Let's begin with a tryptophan. It sits in a loop of our target, the ATP-binding protein of a NitT/TauT family transport system from Desulfobacterales, where it offers a partner a broad aromatic face.

Here is the target: MKPAVELIDVNMVFKKQEVLRNLNLTIPEGQRMAVTGPSGAGKSTILKIIAGLVTPSSGRVIRHTCKTGYVFQEPRLLPWNTALENVILPLIARGEKKKAARKAGMNCLADMGLSGFEHNYPSQLSGGMKQRVSIARALAIEPDLLLLDEPFTGLDPDLRDAICEHLEDALSKKATTVIHVTHDVGNMIHTADTLYTLAAPDTLRQLPLAG

And here is the starting minibinder, with three helices: DEDEDVKKFIKELFKEVKKVKKKSDEKDKDKAIRRILNRLSRKYKFKKKLDLETLFDLIVPYF

Every structure and outcome here is computed, and none is measured.

That tryptophan is the target's Trp80, touched by the binder's Val6 and Leu50. The binder's third helix runs past target Arg76 and Leu53, while its first brings Phe14 against target Leu89, Ile92 and Ala93. Each new design mutates the best so far, the incumbent, and is compared with it.

We start with K27S in the second helix and L58M and Y62W in the third. Predicted binding is about unchanged. Originally, binder Lys27 grazes target Thr55, Leu58 meets target Leu78, Leu89 and Arg137, and Tyr62 lies against target Thr68, Gly69, Pro90 and Ile141. The mutant cannot be placed reliably, so its contacts are unknown.

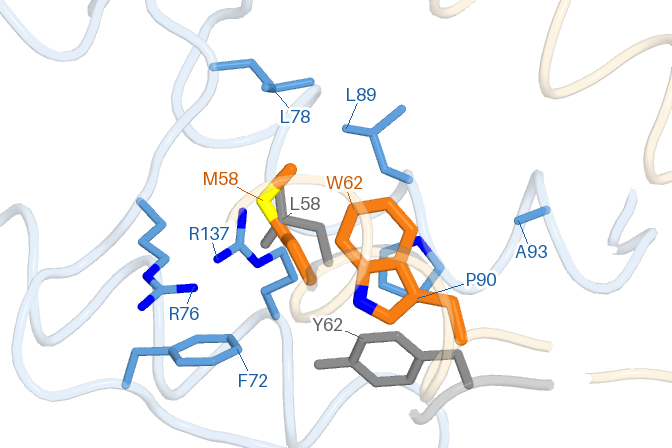
Y62W and L58M near target Leu78, Leu89, Pro90 and Arg137, with old side chains gray, new ones orange and target residues blue. Dashes in these pictures mark polar contacts in a single prediction; a bond that most other predictions lack is treated as absent in the text.

Pair L58M with Y62F, and we get a poorer predicted binder. Methionine is more flexible than leucine, and phenylalanine lacks tyrosine's hydroxyl, but without a trustworthy model of the complex we can blame neither.

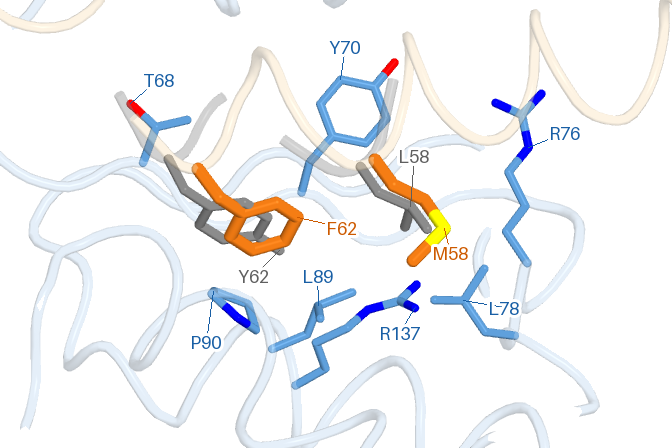
Y62F and L58M near target Thr68, Leu78, Pro90 and Arg137.

Next come K27L and D30Y in the second helix, with D57N in the third. The calculation disfavors them. Binder Lys27 and Asp30 only brush target Thr55, whereas Asp57 forms a salt bridge with target Arg76. Removing that charge may hurt, though the placement is again uncertain and the mutations come together.

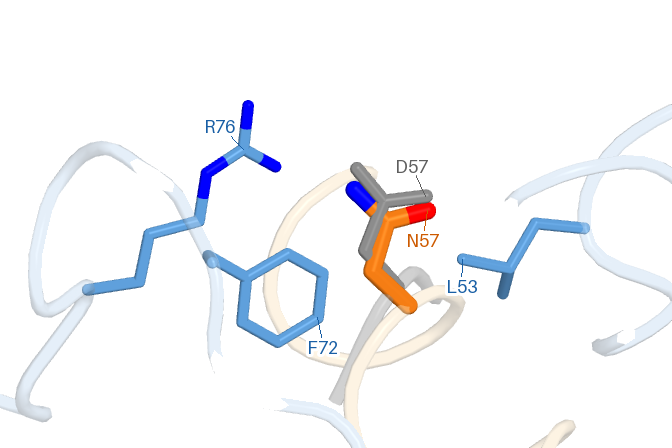
D57N with target Leu53, Phe72 and Arg76.

Now take Y62W alone. This design is predicted to bind more tightly and becomes the incumbent. The ring leaves tyrosine's spot by target Thr68 and Ile141 to rest against Leu89, Pro90 and Arg137, with a backbone hydrogen bond to Arg94. The larger ring plausibly covers this mostly nonpolar patch better, outweighing binder Thr54's lost hydrogen bond to target Arg76.

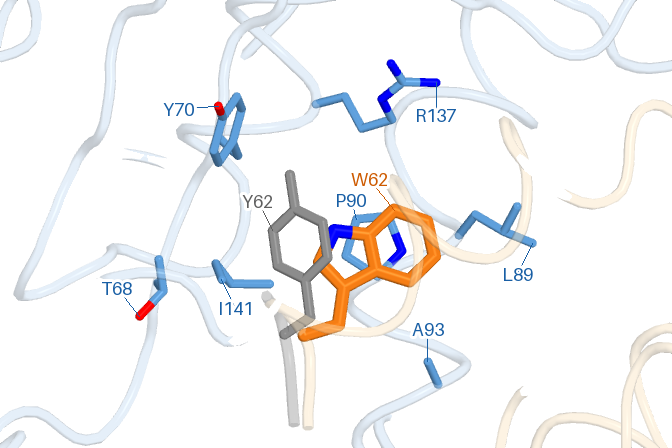
Y62W among target Thr68, Leu89, Pro90, Arg137 and Ile141.

With K18S in the first helix and P61T in the third, the design is predicted to bind more weakly. Serine gives up lysine's faint touch on target residues Ala93 to Gly95. Threonine keeps proline's contacts with target Leu53 and Tyr70 but loses Thr68. Its hydroxyl may suit these greasy neighbours poorly, although either mutation could be responsible.

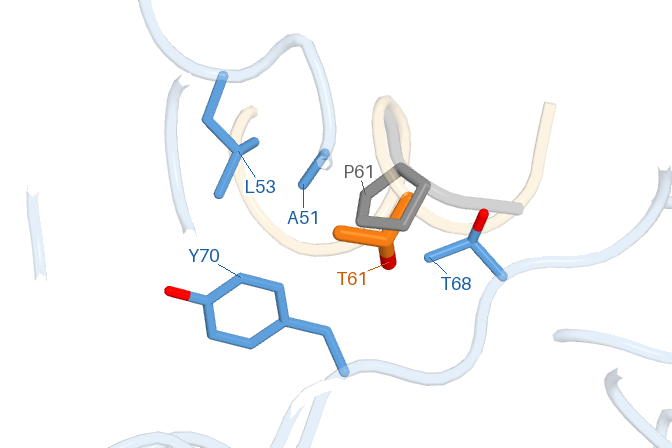
P61T with target Leu53, Thr68 and Tyr70.

E26P, in the second helix, together with L58M is also disfavored by the calculation. Neither residue at binder position 26 holds a steady contact, though proline can disturb a helix. Methionine keeps target Leu78 but trades Phe72 for Arg76, which binder Asp57 stops leaning on. We cannot separate the two effects.

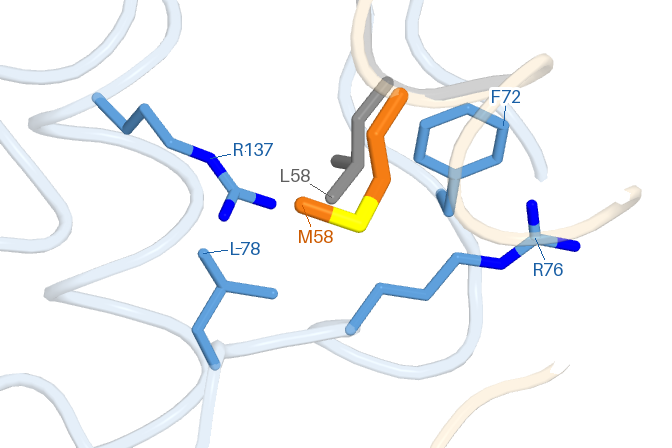
L58M with target Phe72, Arg76, Leu78 and Arg137.

What about L50V, at the start of the third helix? The calculation is essentially indifferent. The shorter valine loses leucine's contact with target Trp80, suggesting that this particular contact contributes little.

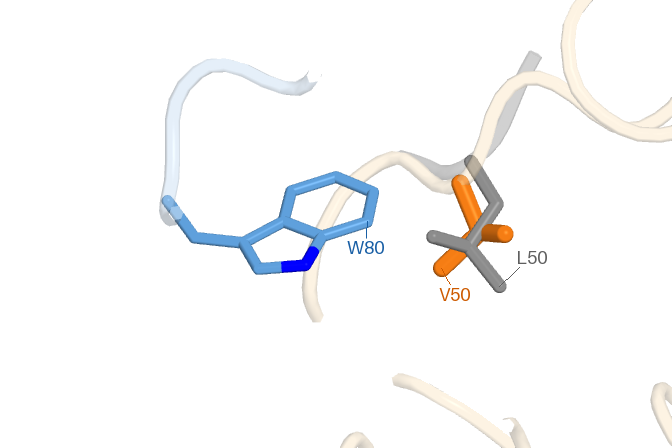
L50V beside target Trp80.

Combining L58M with F63V, at the binder's tail, gives a poorer predicted binder. Phenylalanine rests on target Ala93, whereas valine merely skims Cys66. Methionine again leaves target Phe72, touching Arg76, Leu78 and Arg137. The whole binder shifts, and its Trp62 loses the backbone hydrogen bond, so the cost may be spread around.

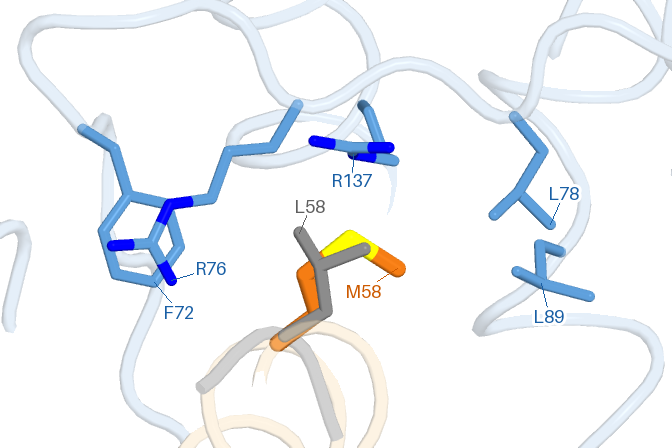
L58M among target Phe72, Arg76, Leu78, Leu89 and Arg137.

Then T54D, in the third helix. The calculation favors it, and we carry it forward. Threonine simply touches target Arg76; aspartate adds a salt bridge and a backbone hydrogen bond. Binder Asp57 also picks up a salt bridge with target Lys48. A negative charge seems well matched to this positive region.

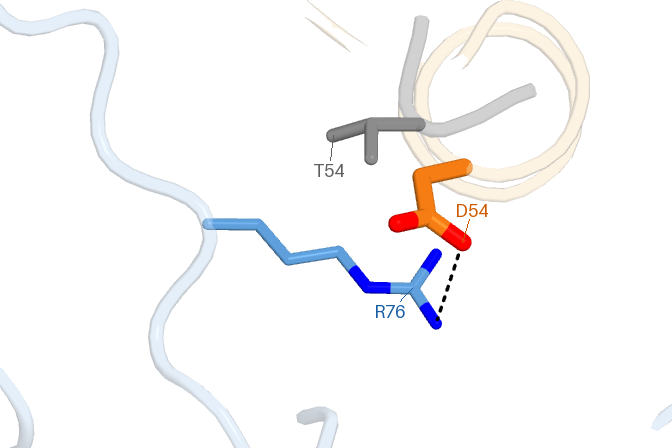
T54D beside target Arg76.

One turn along, D57E yields a better predicted binder, our new incumbent. Like aspartate, glutamate forms salt bridges with target Lys48 and Arg76 and touches Leu53 and Phe72. Its extra methylene probably explains why it now nestles against Lys48 as well, and that reach may be the benefit.

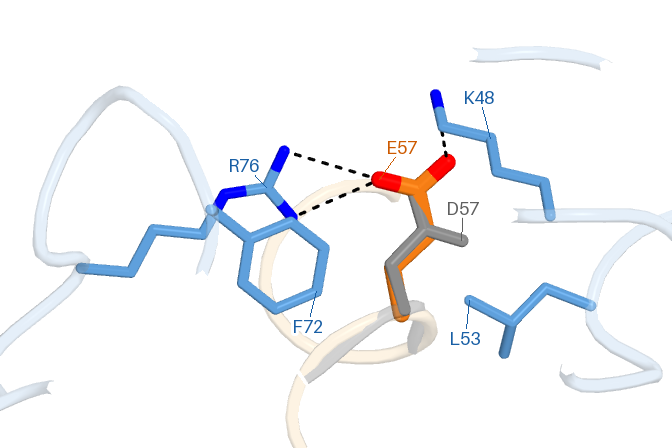
D57E with target Lys48, Leu53, Phe72 and Arg76.

Add K18R, L58M and, in the second helix, S41A, and predicted binding hardly moves. Where lysine only grazes the target, arginine hydrogen-bonds to the backbone of Ile92 and Ala93. Methionine keeps target Arg137 but loses Phe72, and binder position 41 stays out of contact. A gain and a loss may be cancelling.

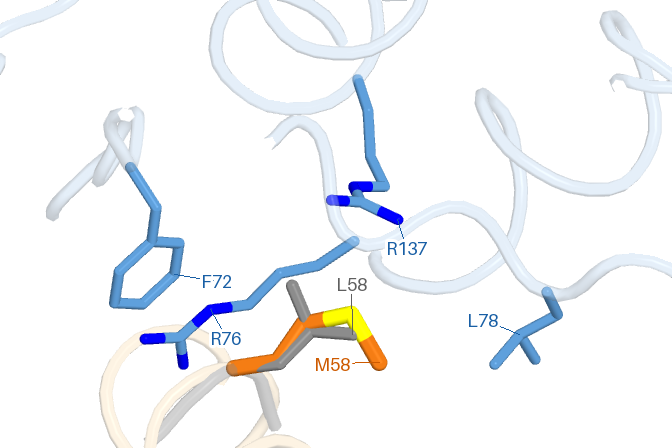
L58M near target Phe72, Arg76, Leu78 and Arg137.

K18R with P61S is predicted to bind far more weakly. Arginine still reaches the backbone of target Ile92. Serine, however, abandons proline's contact with target Leu53 for Phe72, and binder Glu57 loses Leu53 too. The small polar residue is the likelier culprit, though it is not tested alone.

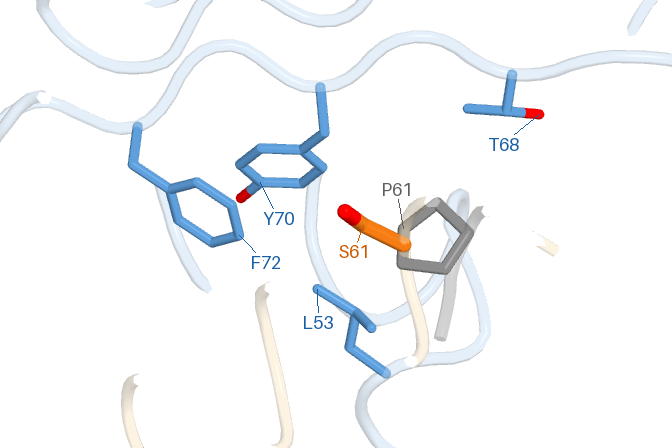
P61S near target Leu53, Thr68, Tyr70 and Phe72.

Now L50P with P61V. This pair is favored by the calculation and becomes the incumbent. Proline, which helix starts tolerate well, preserves leucine's contact with target Trp80. Valine keeps target Leu53 and adds Tyr70. It resembles threonine without the hydroxyl, hinting that position 61 prefers nonpolar character. Elsewhere, binder Ile10 gains target Trp80 and binder Trp62 loses its backbone hydrogen bond, so credit stays with the pair.

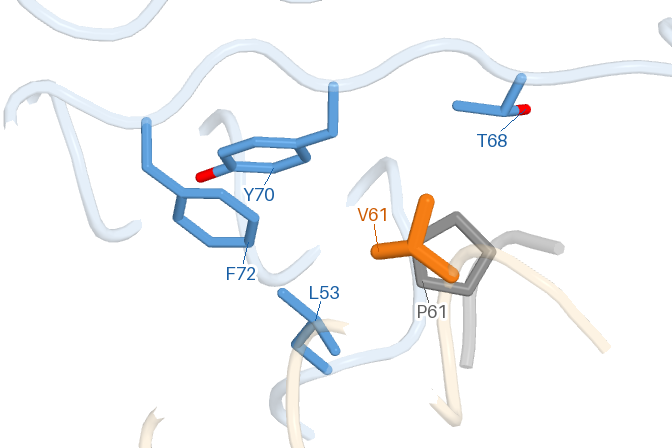
P61V with target Leu53, Thr68, Tyr70 and Phe72.

L58A, on its own, makes a much poorer predicted binder. Leucine presses against target Phe72 and Arg76, while alanine scarcely reaches Phe72, and binder Phe46 also loses target Trp80. The likely lesson is that the middle of this helix needs hydrophobic bulk.

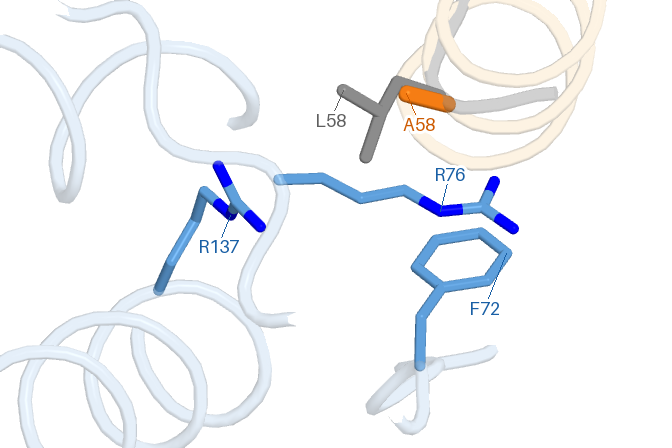
L58A near target Phe72, Arg76 and Arg137.

K18R, D30R and D51L, one in each helix, are together predicted to bind more tightly, and we keep them. Lys18 already hydrogen-bonds to the backbone of target Ile92; arginine adds Ala93 and touches Gly95. Neither aspartate has a steady contact. In their place, Arg30 hydrogen-bonds to target Thr55 and the Gly52 backbone while lying along Leu53 and Val54, and Leu51 covers target Pro79 and Trp80. Binder Glu57 does lose its bridge to target Lys48. The newly engaged positions plausibly help, but no mutation is isolated.

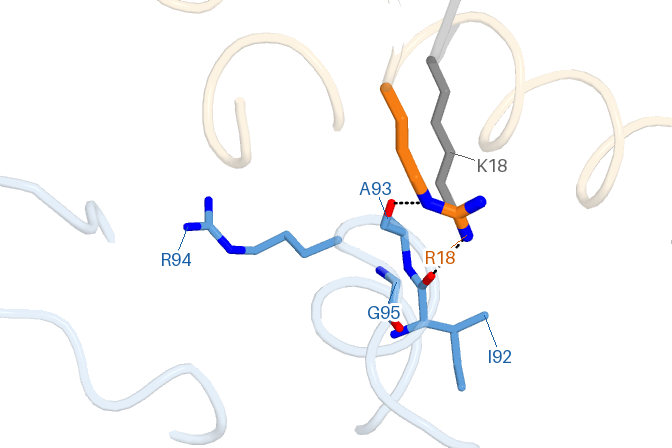
K18R beside target Ile92, Ala93, Arg94 and Gly95.

That design is the overall best, a far better predicted binder than the start, with a confidently modelled interface. It carries K18R, D30R, L50P, D51L, T54D, D57E, P61V and Y62W.

Here is its sequence: DEDEDVKKFIKELFKEVRKVKKKSDEKDKRKAIRRILNRLSRKYKFKKKPLLEDLFELIVVWF

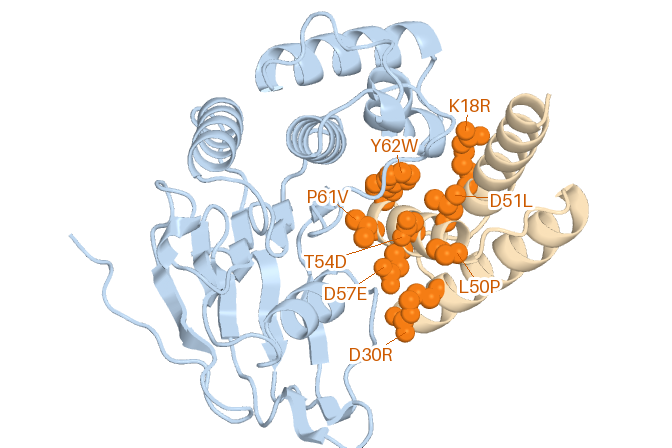
The final complex, with the target pale blue, the binder pale orange and the side chains that differ from the start as orange spheres.

So what does this target want? The predictions put most of the interface on the binder's third helix. They favor aspartate at 54 and glutamate at 57, facing target Arg76, leucine at 58 against target Phe72, and tryptophan at 62 over target Leu89, Pro90 and Arg137. Single mutations support each of those choices.

On evidence from combinations only, they favor nonpolar residues at binder position 61, by target Leu53 and Tyr70, and at 51, by target Trp80. They also favor arginines at 18 and 30 that reach the target's backbone. Binder Phe14 and Phe63 still meet target Ala93, while position 50 appears forgiving.

Above all, the predictions argue against shrinking binder Leu58. More tentatively, they argue against methionine there, polar residues at 61, neutralizing 57, and shrinking Phe63.